Designing a minibinder for an oily loop and its neighbouring helices

How does a small protein grip a surface that is mostly oily, yet also carries a positive charge and exposed backbone? Burying hydrophobic side chains is favourable, but polar groups stripped of water need new partners. A site on 1-pyrroline-5-carboxylate dehydrogenase from Pseudomonadota poses this problem to a 64-residue minibinder. All structures and binding outcomes here are computational estimates, and none has been measured.

The target sequence is: MLQRLFSTTVYVRIYENRIVVKGLDLNPQPVTVRPVNPFTTRRLLVGELGIAEAALKEALRQVCAGRLFVPQPVMVMHPMERTEGGLSEIEERTFVELAMDTGARKAIVWVGGELSDTEVRQRAGTA

The starting binder is: MSNEDLTVEDFEWGFVQFVRARGYPPDLVERLRANIGGAQNFFMSLSEEDREAIFALARRRAAQ

Predicted structure:
Amino acid sequence: MLQRLFSTTVYVRIYENRIVVKGLDLNPQPVTVRPVNPFTTRRLLVGELGIAEAALKEALRQVCAGRLFVPQPVMVMHPMERTEGGLSEIEERTFVELAMDTGARKAIVWVGGELSDTEVRQRAGTA
Amino acid sequence: MSNEDLTVEDFEWGFVQFVRARGYPPDLVERLRANIGGAQNFFMSLSEEDREAIFALARRRAAQ
């Protein structure tokens, strides 16, 4: 059936005022977006949610370039900075909302070391 | 040839040929491309007969 055409996995690394996106089932080249206006505030990695959403949408557009069928992905959201002591509940919800508002069918939030493609798929449940 | 052997390119070609053959608006494909999930949602809204017609077109391309 079409299951392989209706499942995709996206790895989203969030840094201060930049987002790096890799579409594991698409062009594997990572895409980086640095928005003109910052989304990081003094207290929060993602303080301006709308700006982060626009940046992630643009990165997704570039990752998906040339493909007509791009299923709603499982997104693994990985904040790379400002994670000392772990994420608060509100921070976790912010990363989930960022993923869902930009087209994810499911969001996984990871804090820790950078993941390999295999590890991303395992955490997404798309291996 | 089973559908599982088709490339994404073969499937997308079959989809575009189907849309053109059925007289949908000429800009439909580009509108569907504009949003993640757009083409998938359109495809899933089709009848099972229409979905199979797309696969038949895709298999024809793959055989060339």

The target offers Leu2, Leu5 and Phe6 near its amino terminus, Leu60 and Cys64 on a helix, and a loop from Gly66 to Pro73. The binder meets them mainly with its first and third helices and the loop before the third. Each mutant is made from, and compared with, the best design so far, called the template.

Is the Q40Y mutant a weaker or stronger partner for the target? Stronger, by prediction. In the binder's third helix, Gln40 rests against the target's Phe6, Phe69 and Pro71. Tyr40 keeps those neighbours, and binder Glu12 gains packing against Phe69. An aromatic ring probably suits this cluster of rings better than a polar amide does. The mutant becomes the template.

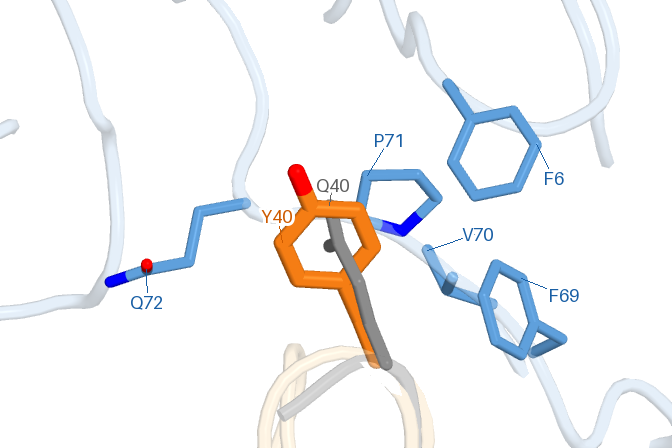
Q40Y, with the old side chain in gray, the new in orange, and target residues including Phe6, Phe69 and Pro71 in blue. In every panel, a dashed line is a polar contact in that particular model; the description keeps to bonds found in a majority of the models.

Would V8D hurt how the binder sticks? Yes, it is predicted to hurt. Val8, in the first helix, lies against the target's Leu5 and Arg67. Asp8 leaves Leu5 and forms a salt bridge with Arg67, while binder Glu12 loses its own bridge to that arginine and its hydrogen bond to the Phe69 backbone. The new charge seems to compete with an existing one.

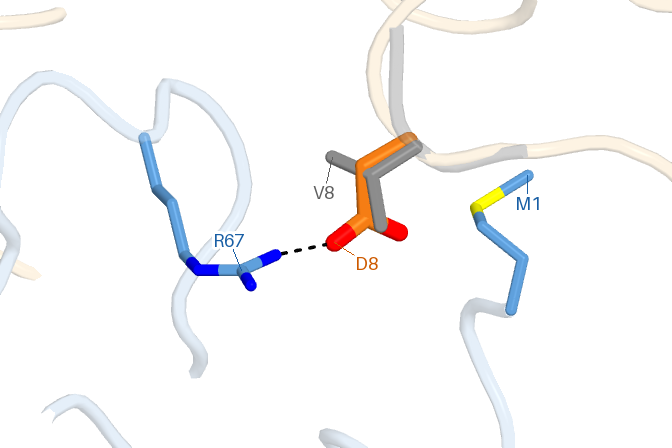
V8D near target Met1 and Arg67, with the old binder laid onto the new pose.

Where does L6V+I36M+A39L stand relative to the template? Far behind in predicted binding. Binder position 6 only grazes the target either way, and Met36 trades the target's Cys64 and Val70 for Leu60 and Gln72. Binder Ala39 touches target Leu68 and Phe69, whereas Leu39 keeps only Leu68, which binder Phe15 loses. Crowding at 39 is plausible, but no substitution is isolated.

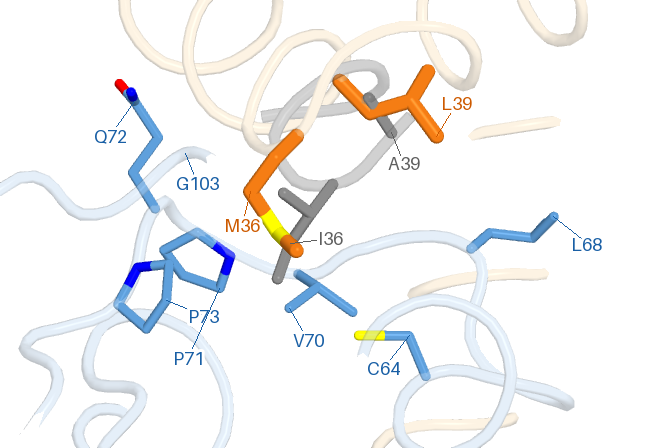
I36M+A39L beside target Cys64, Leu68, Val70 and Pro73.

Is complex formation favoured or disfavoured by I36F? Disfavoured, in the model. From the binder's loop, Phe36 reaches the same target residues as Ile36: Cys64, Val70, Pro73 and Gly103. The contacts therefore do not explain the loss, though a flat, bulky ring may fit less comfortably than a branched chain.

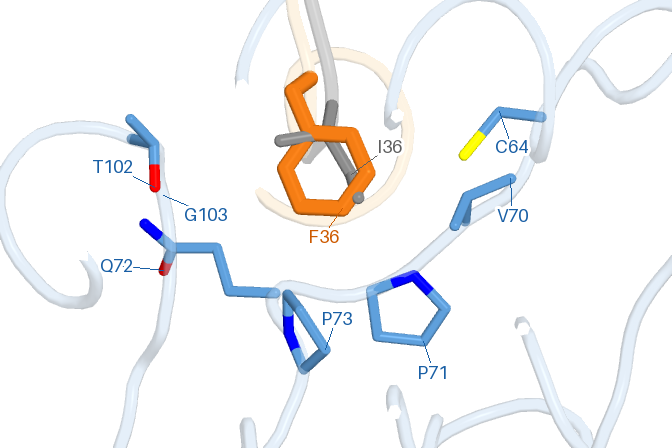
I36F among target Cys64, Val70, Pro73 and Gly103.

Is E12H+F43Y+F55N deleterious to binding? Yes, severely so by prediction, and no reliable complex emerges. In the template, Glu12 pairs with the target's Arg67 and hydrogen-bonds to the backbone of Leu68 and Phe69, while binder Phe43 and Phe55 cover target Phe69 and Phe6 respectively. Removing the carboxylate and making both other positions more polar could each contribute.

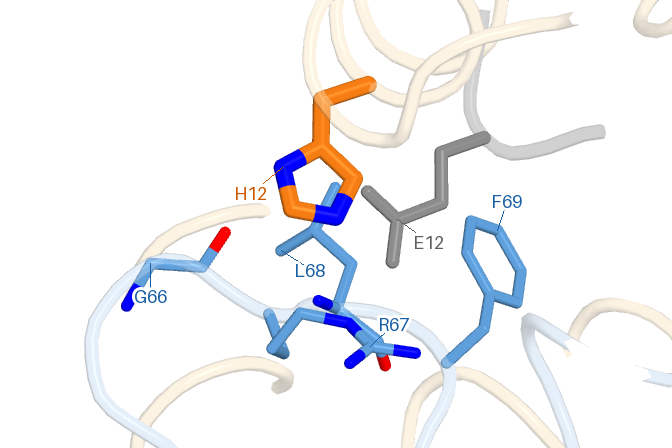
E12H beside the target loop from Gly66 to Phe69.

For binding, is R33S+N41D an upgrade or a downgrade? A predicted upgrade. Arg33, in the second helix, leans on the target's Leu68, which Ser33 only brushes. In the third helix, Asp41 turns a glancing contact with target Gln72 into a hydrogen bond. Binder Ile36 also shifts from Val70 and Pro73 towards Leu60. The new bond may help, but the credit cannot be divided. Both substitutions enter the template.

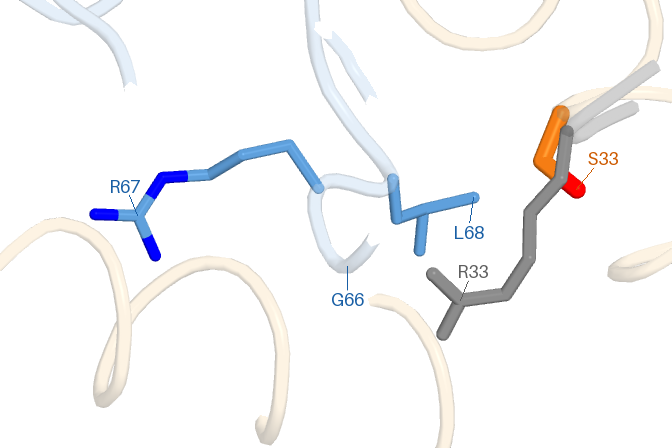
R33S beside target Gly66, Arg67 and Leu68.

Does S33R+I36P make a weaker or stronger partner? Much weaker, the model suggests. The restored Arg33 hydrogen-bonds to the target's Gly66 backbone, but Pro36 gives up Leu60 and Cys64, and binder Tyr40 loses Phe69 and Pro71. Since earlier templates accommodate Arg33, suspicion falls on proline, which restricts the backbone and has little reach.

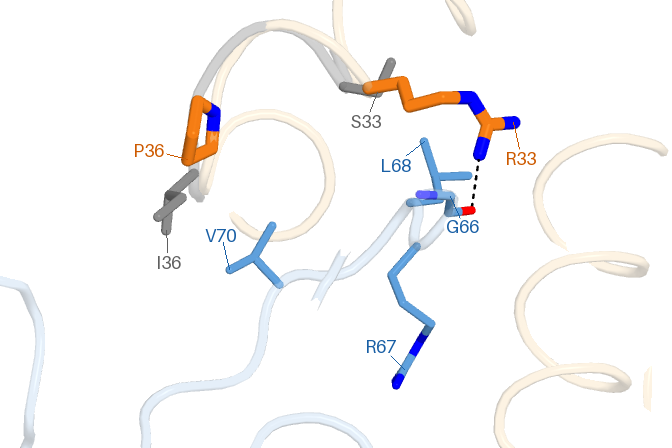
S33R+I36P near target Gly66, Arg67, Leu68 and Val70, with the old binder overlaid on the new pose.

Would L6M+V8I+Y40L hurt the binder's hold? Yes, it is predicted to hurt badly. Met6 gains a backbone hydrogen bond with the target's Arg4, and Ile8 keeps valine's partners. Leu40, however, lacks tyrosine's contact with target Pro71, and binder Phe43 loses Phe6. Losing the ring at 40 is a reasonable explanation, though not a proven one.

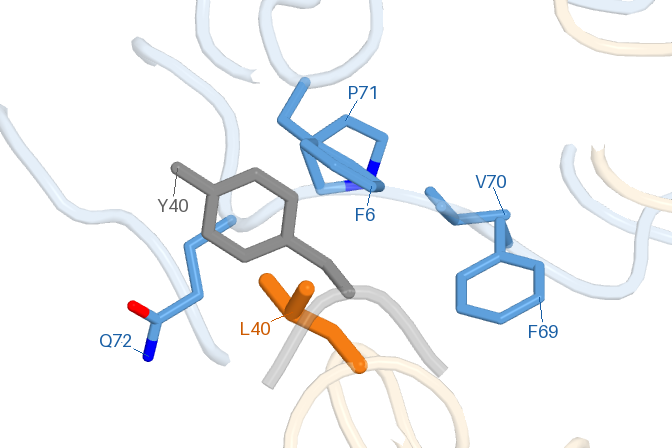
Y40L against target Phe6, Phe69 and Pro71.

Where does N3E+V8D+R60E stand against the template? Far behind in predicted binding, with no dependable placement on the target. The template's Asn3 scarcely meets target Leu2, and its Arg60 has no lasting contact, whereas Val8 sits on Leu5 and Arg67. Asp8 is already unfavourable alone, and the extra negative charges may compound the damage.

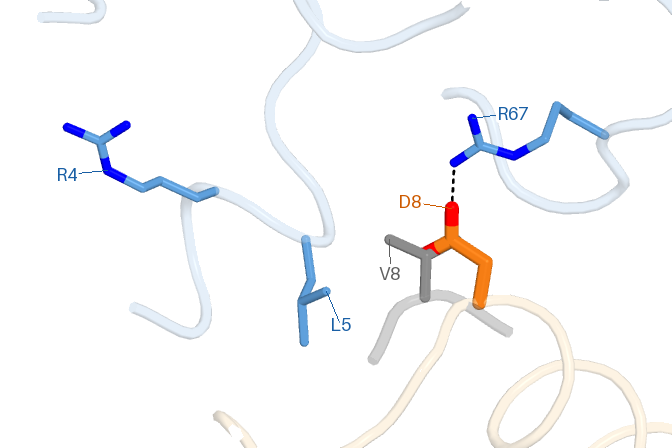
V8D beside target Arg4, Leu5 and Arg67.

Does E12Q+I36M+G37S favour or disfavour the complex? It strongly disfavours it in the calculation, which finds no convincing arrangement. All three template residues engage the target: Glu12 bonds to the Leu68 and Phe69 backbone, Ile36 covers Leu60 and Cys64, and Gly37 bonds backbone to backbone with Val70. Glutamine removes a charge, and serine may resist a conformation open to glycine, but their effects cannot be separated from methionine's.

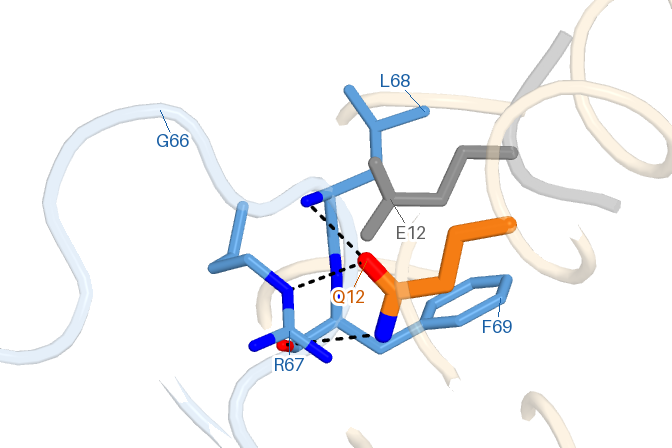
E12Q beside target Arg67, Leu68 and Phe69.

Is V8D+I36L deleterious? Yes, the predicted loss of binding is large. Asp8 forms salt bridges with the target's Arg4 and Arg67 but again abandons Leu5. Leu36 moves from Leu60 and Cys64 to Val70, Pro73 and Gly103. Salt bridges near solvent often earn little, and here they apparently fail to repay the altered packing.

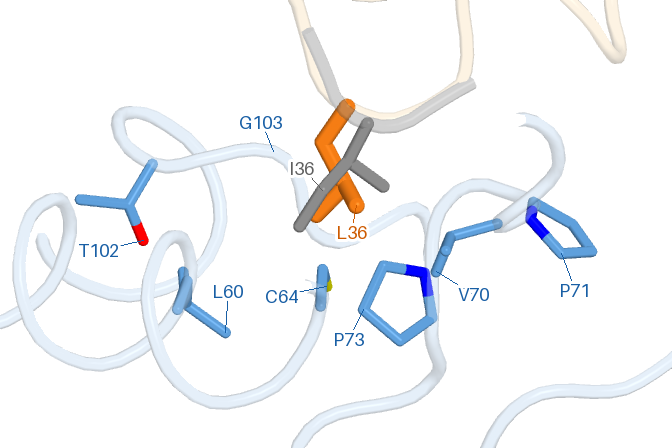
I36L among target Leu60, Cys64, Val70, Pro73 and Gly103.

Is E4D+I36M+F55I an upgrade or a downgrade? A steep downgrade in computed binding. Asp4 gains a salt bridge and a backbone hydrogen bond with the target's Arg4. Met36 keeps Leu60 and adds Val70, Gln72 and Pro73 but loses Cys64, while Ile55, in the fourth helix, loses a faint touch on Phe6. These mixed changes give no clear cause, and added contacts need not mean a better fit.

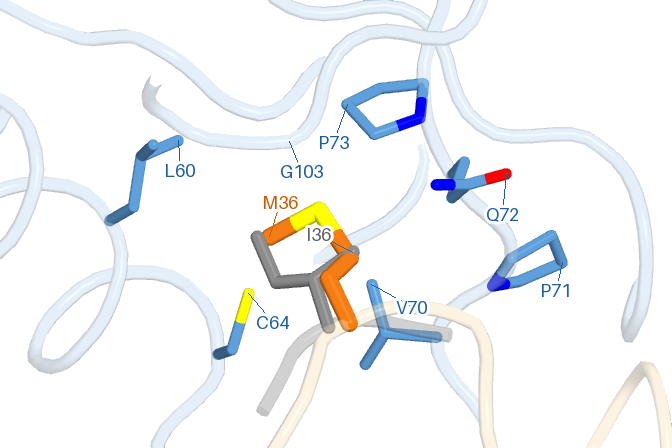
I36M among target Leu60, Cys64, Val70, Gln72 and Pro73.

Is V8I+F15I+Q17E a weaker or stronger partner? Stronger, according to the model. All three substitutions lie in the first helix. Ile8 keeps the target's Leu5 and exchanges Arg67 for Phe69, Ile15 keeps Leu68 and adds Phe69, and binder Glu12 now lies along Arg67. Position 17 makes no stable contact before or after. Closer packing around Phe69 may explain the gain, and all three pass into the template together.

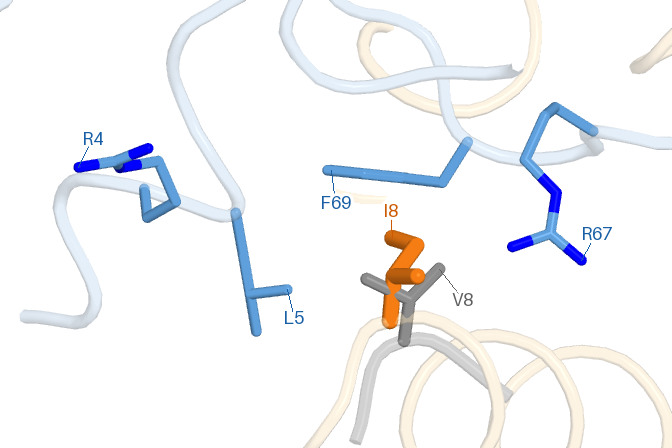
V8I beside target Arg4, Leu5, Arg67 and Phe69.

Would T7Y hurt how the binder sticks? Yes, it is expected to hurt greatly. Thr7, just before the first helix, skims the target's Leu5, and Tyr7 skims Arg4 instead, while binder Glu4 and Leu6 gain backbone hydrogen bonds with Arg4. The contacts do not account for the loss. Threonine often caps the start of a helix, so the cost may lie within the binder.

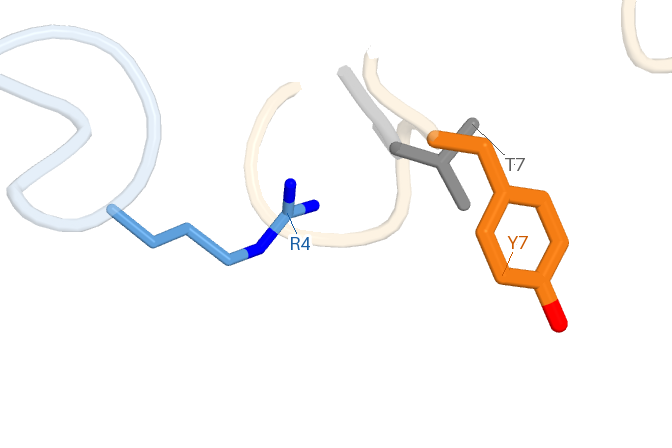
T7Y near target Arg4.

Where does E4L+F43Q stand relative to the template? Far behind by prediction, without a trustworthy bound structure. The template's Glu4 touches target Leu2, and its Phe43 lies against Phe6 and Phe69. Putting an amide among those rings seems the likelier harm, although Leu4 may contribute.

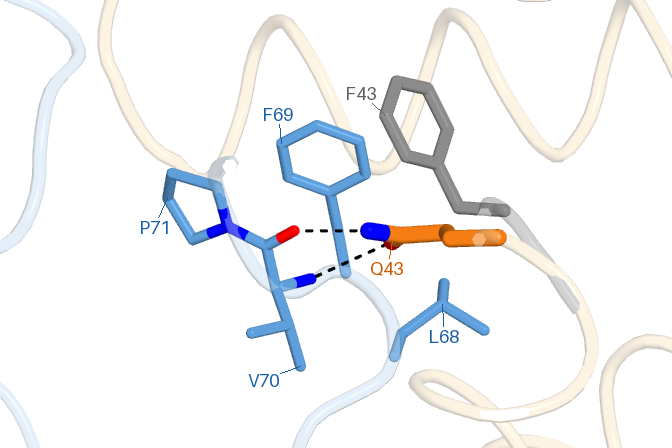
F43Q near target Leu68, Phe69, Val70 and Pro71, with the old binder superposed on the new pose.

Is complex formation favoured or disfavoured by E4M+E9S+F11W? Heavily disfavoured in the model, which cannot place the binder with confidence. Besides changing the residue that touches target Leu2, this mutant removes Glu9's salt bridge with Arg67 and enlarges Phe11, which nestles among the target's Leu5, Phe6 and Phe69. Lost charge pairing and overcrowding are both plausible.

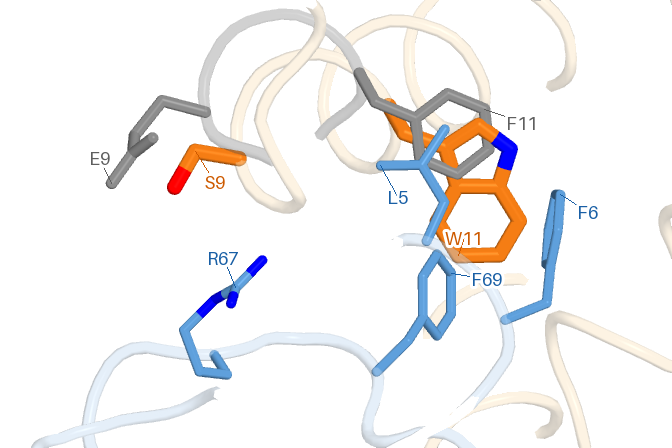
E9S+F11W beside target Leu5, Phe6, Arg67 and Phe69.

Is E12M deleterious to binding? Yes, severely by prediction, leaving no credible complex. Methionine might imitate Glu12's packing along the target's Arg67, Leu68 and Phe69, but it cannot replace the salt bridge or the carboxylate's hydrogen bonds to the loop backbone. Because this substitution stands alone, it is the clearest evidence that those polar contacts anchor the binder.

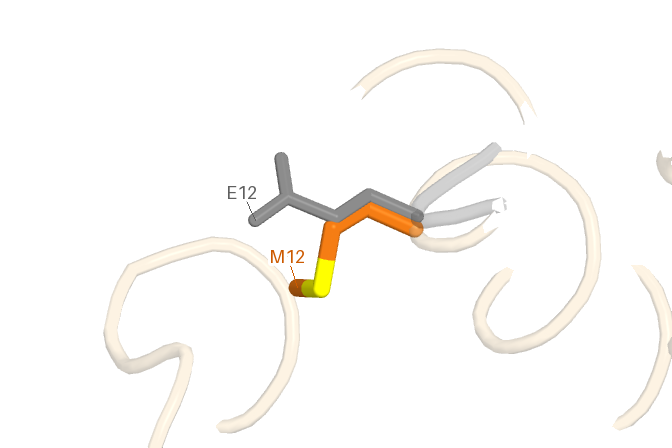
E12M, with the old binder laid onto the new pose and no target residue close enough to draw.

The best design overall carries V8I+F15I+Q17E+R33S+Q40Y+N41D. Its interface is modelled with confidence, and its predicted binding is far better than that of the start.

Its sequence is: MSNEDLTIEDFEWGIVEFVRARGYPPDLVERLSANIGGAYDFFMSLSEEDREAIFALARRRAAQ

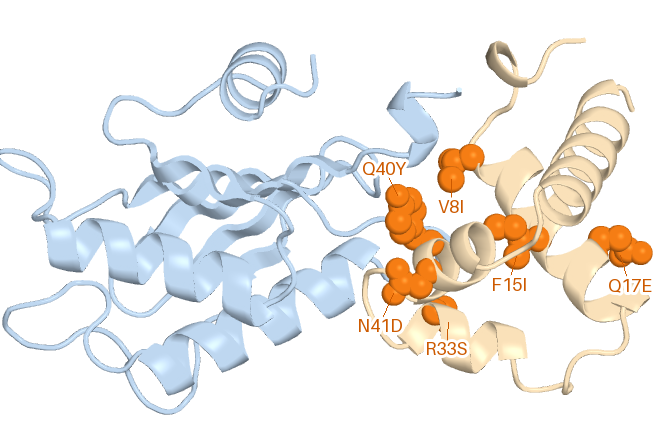
The whole final complex, with the target in pale blue, the binder in pale orange and side chains that differ from the start as orange spheres.

What, then, does this target want? The predictions favour a hydrophobic enclosure around its Phe69 and the nearby Leu5, Phe6 and Leu68. The binder supplies it with branched aliphatic residues at 8 and 15, phenylalanines at 11 and 43, a small alanine at 39, and a tyrosine at 40 that also reaches target Pro71. Isoleucine at 36 covers the target's Leu60 and Cys64, and no mutant replacing it fares as well.

On the polar side, the predictions favour glutamate at 12, satisfying both the target's Arg67 and its loop backbone, supported by Glu9 on that same arginine and Gly37 against the Val70 backbone. Ser33 and Asp41 are favoured as a pair, although the bond to target Gln72 is not a steady feature of the final interface.

The predictions argue most directly against aspartate at 8, phenylalanine at 36, tyrosine at 7 and loss of the carboxylate at 12. With less certainty, because the substitutions come in groups, they also discourage proline at 36, extra bulk at 11 or 39, leucine at 40 and more polar side chains at 43.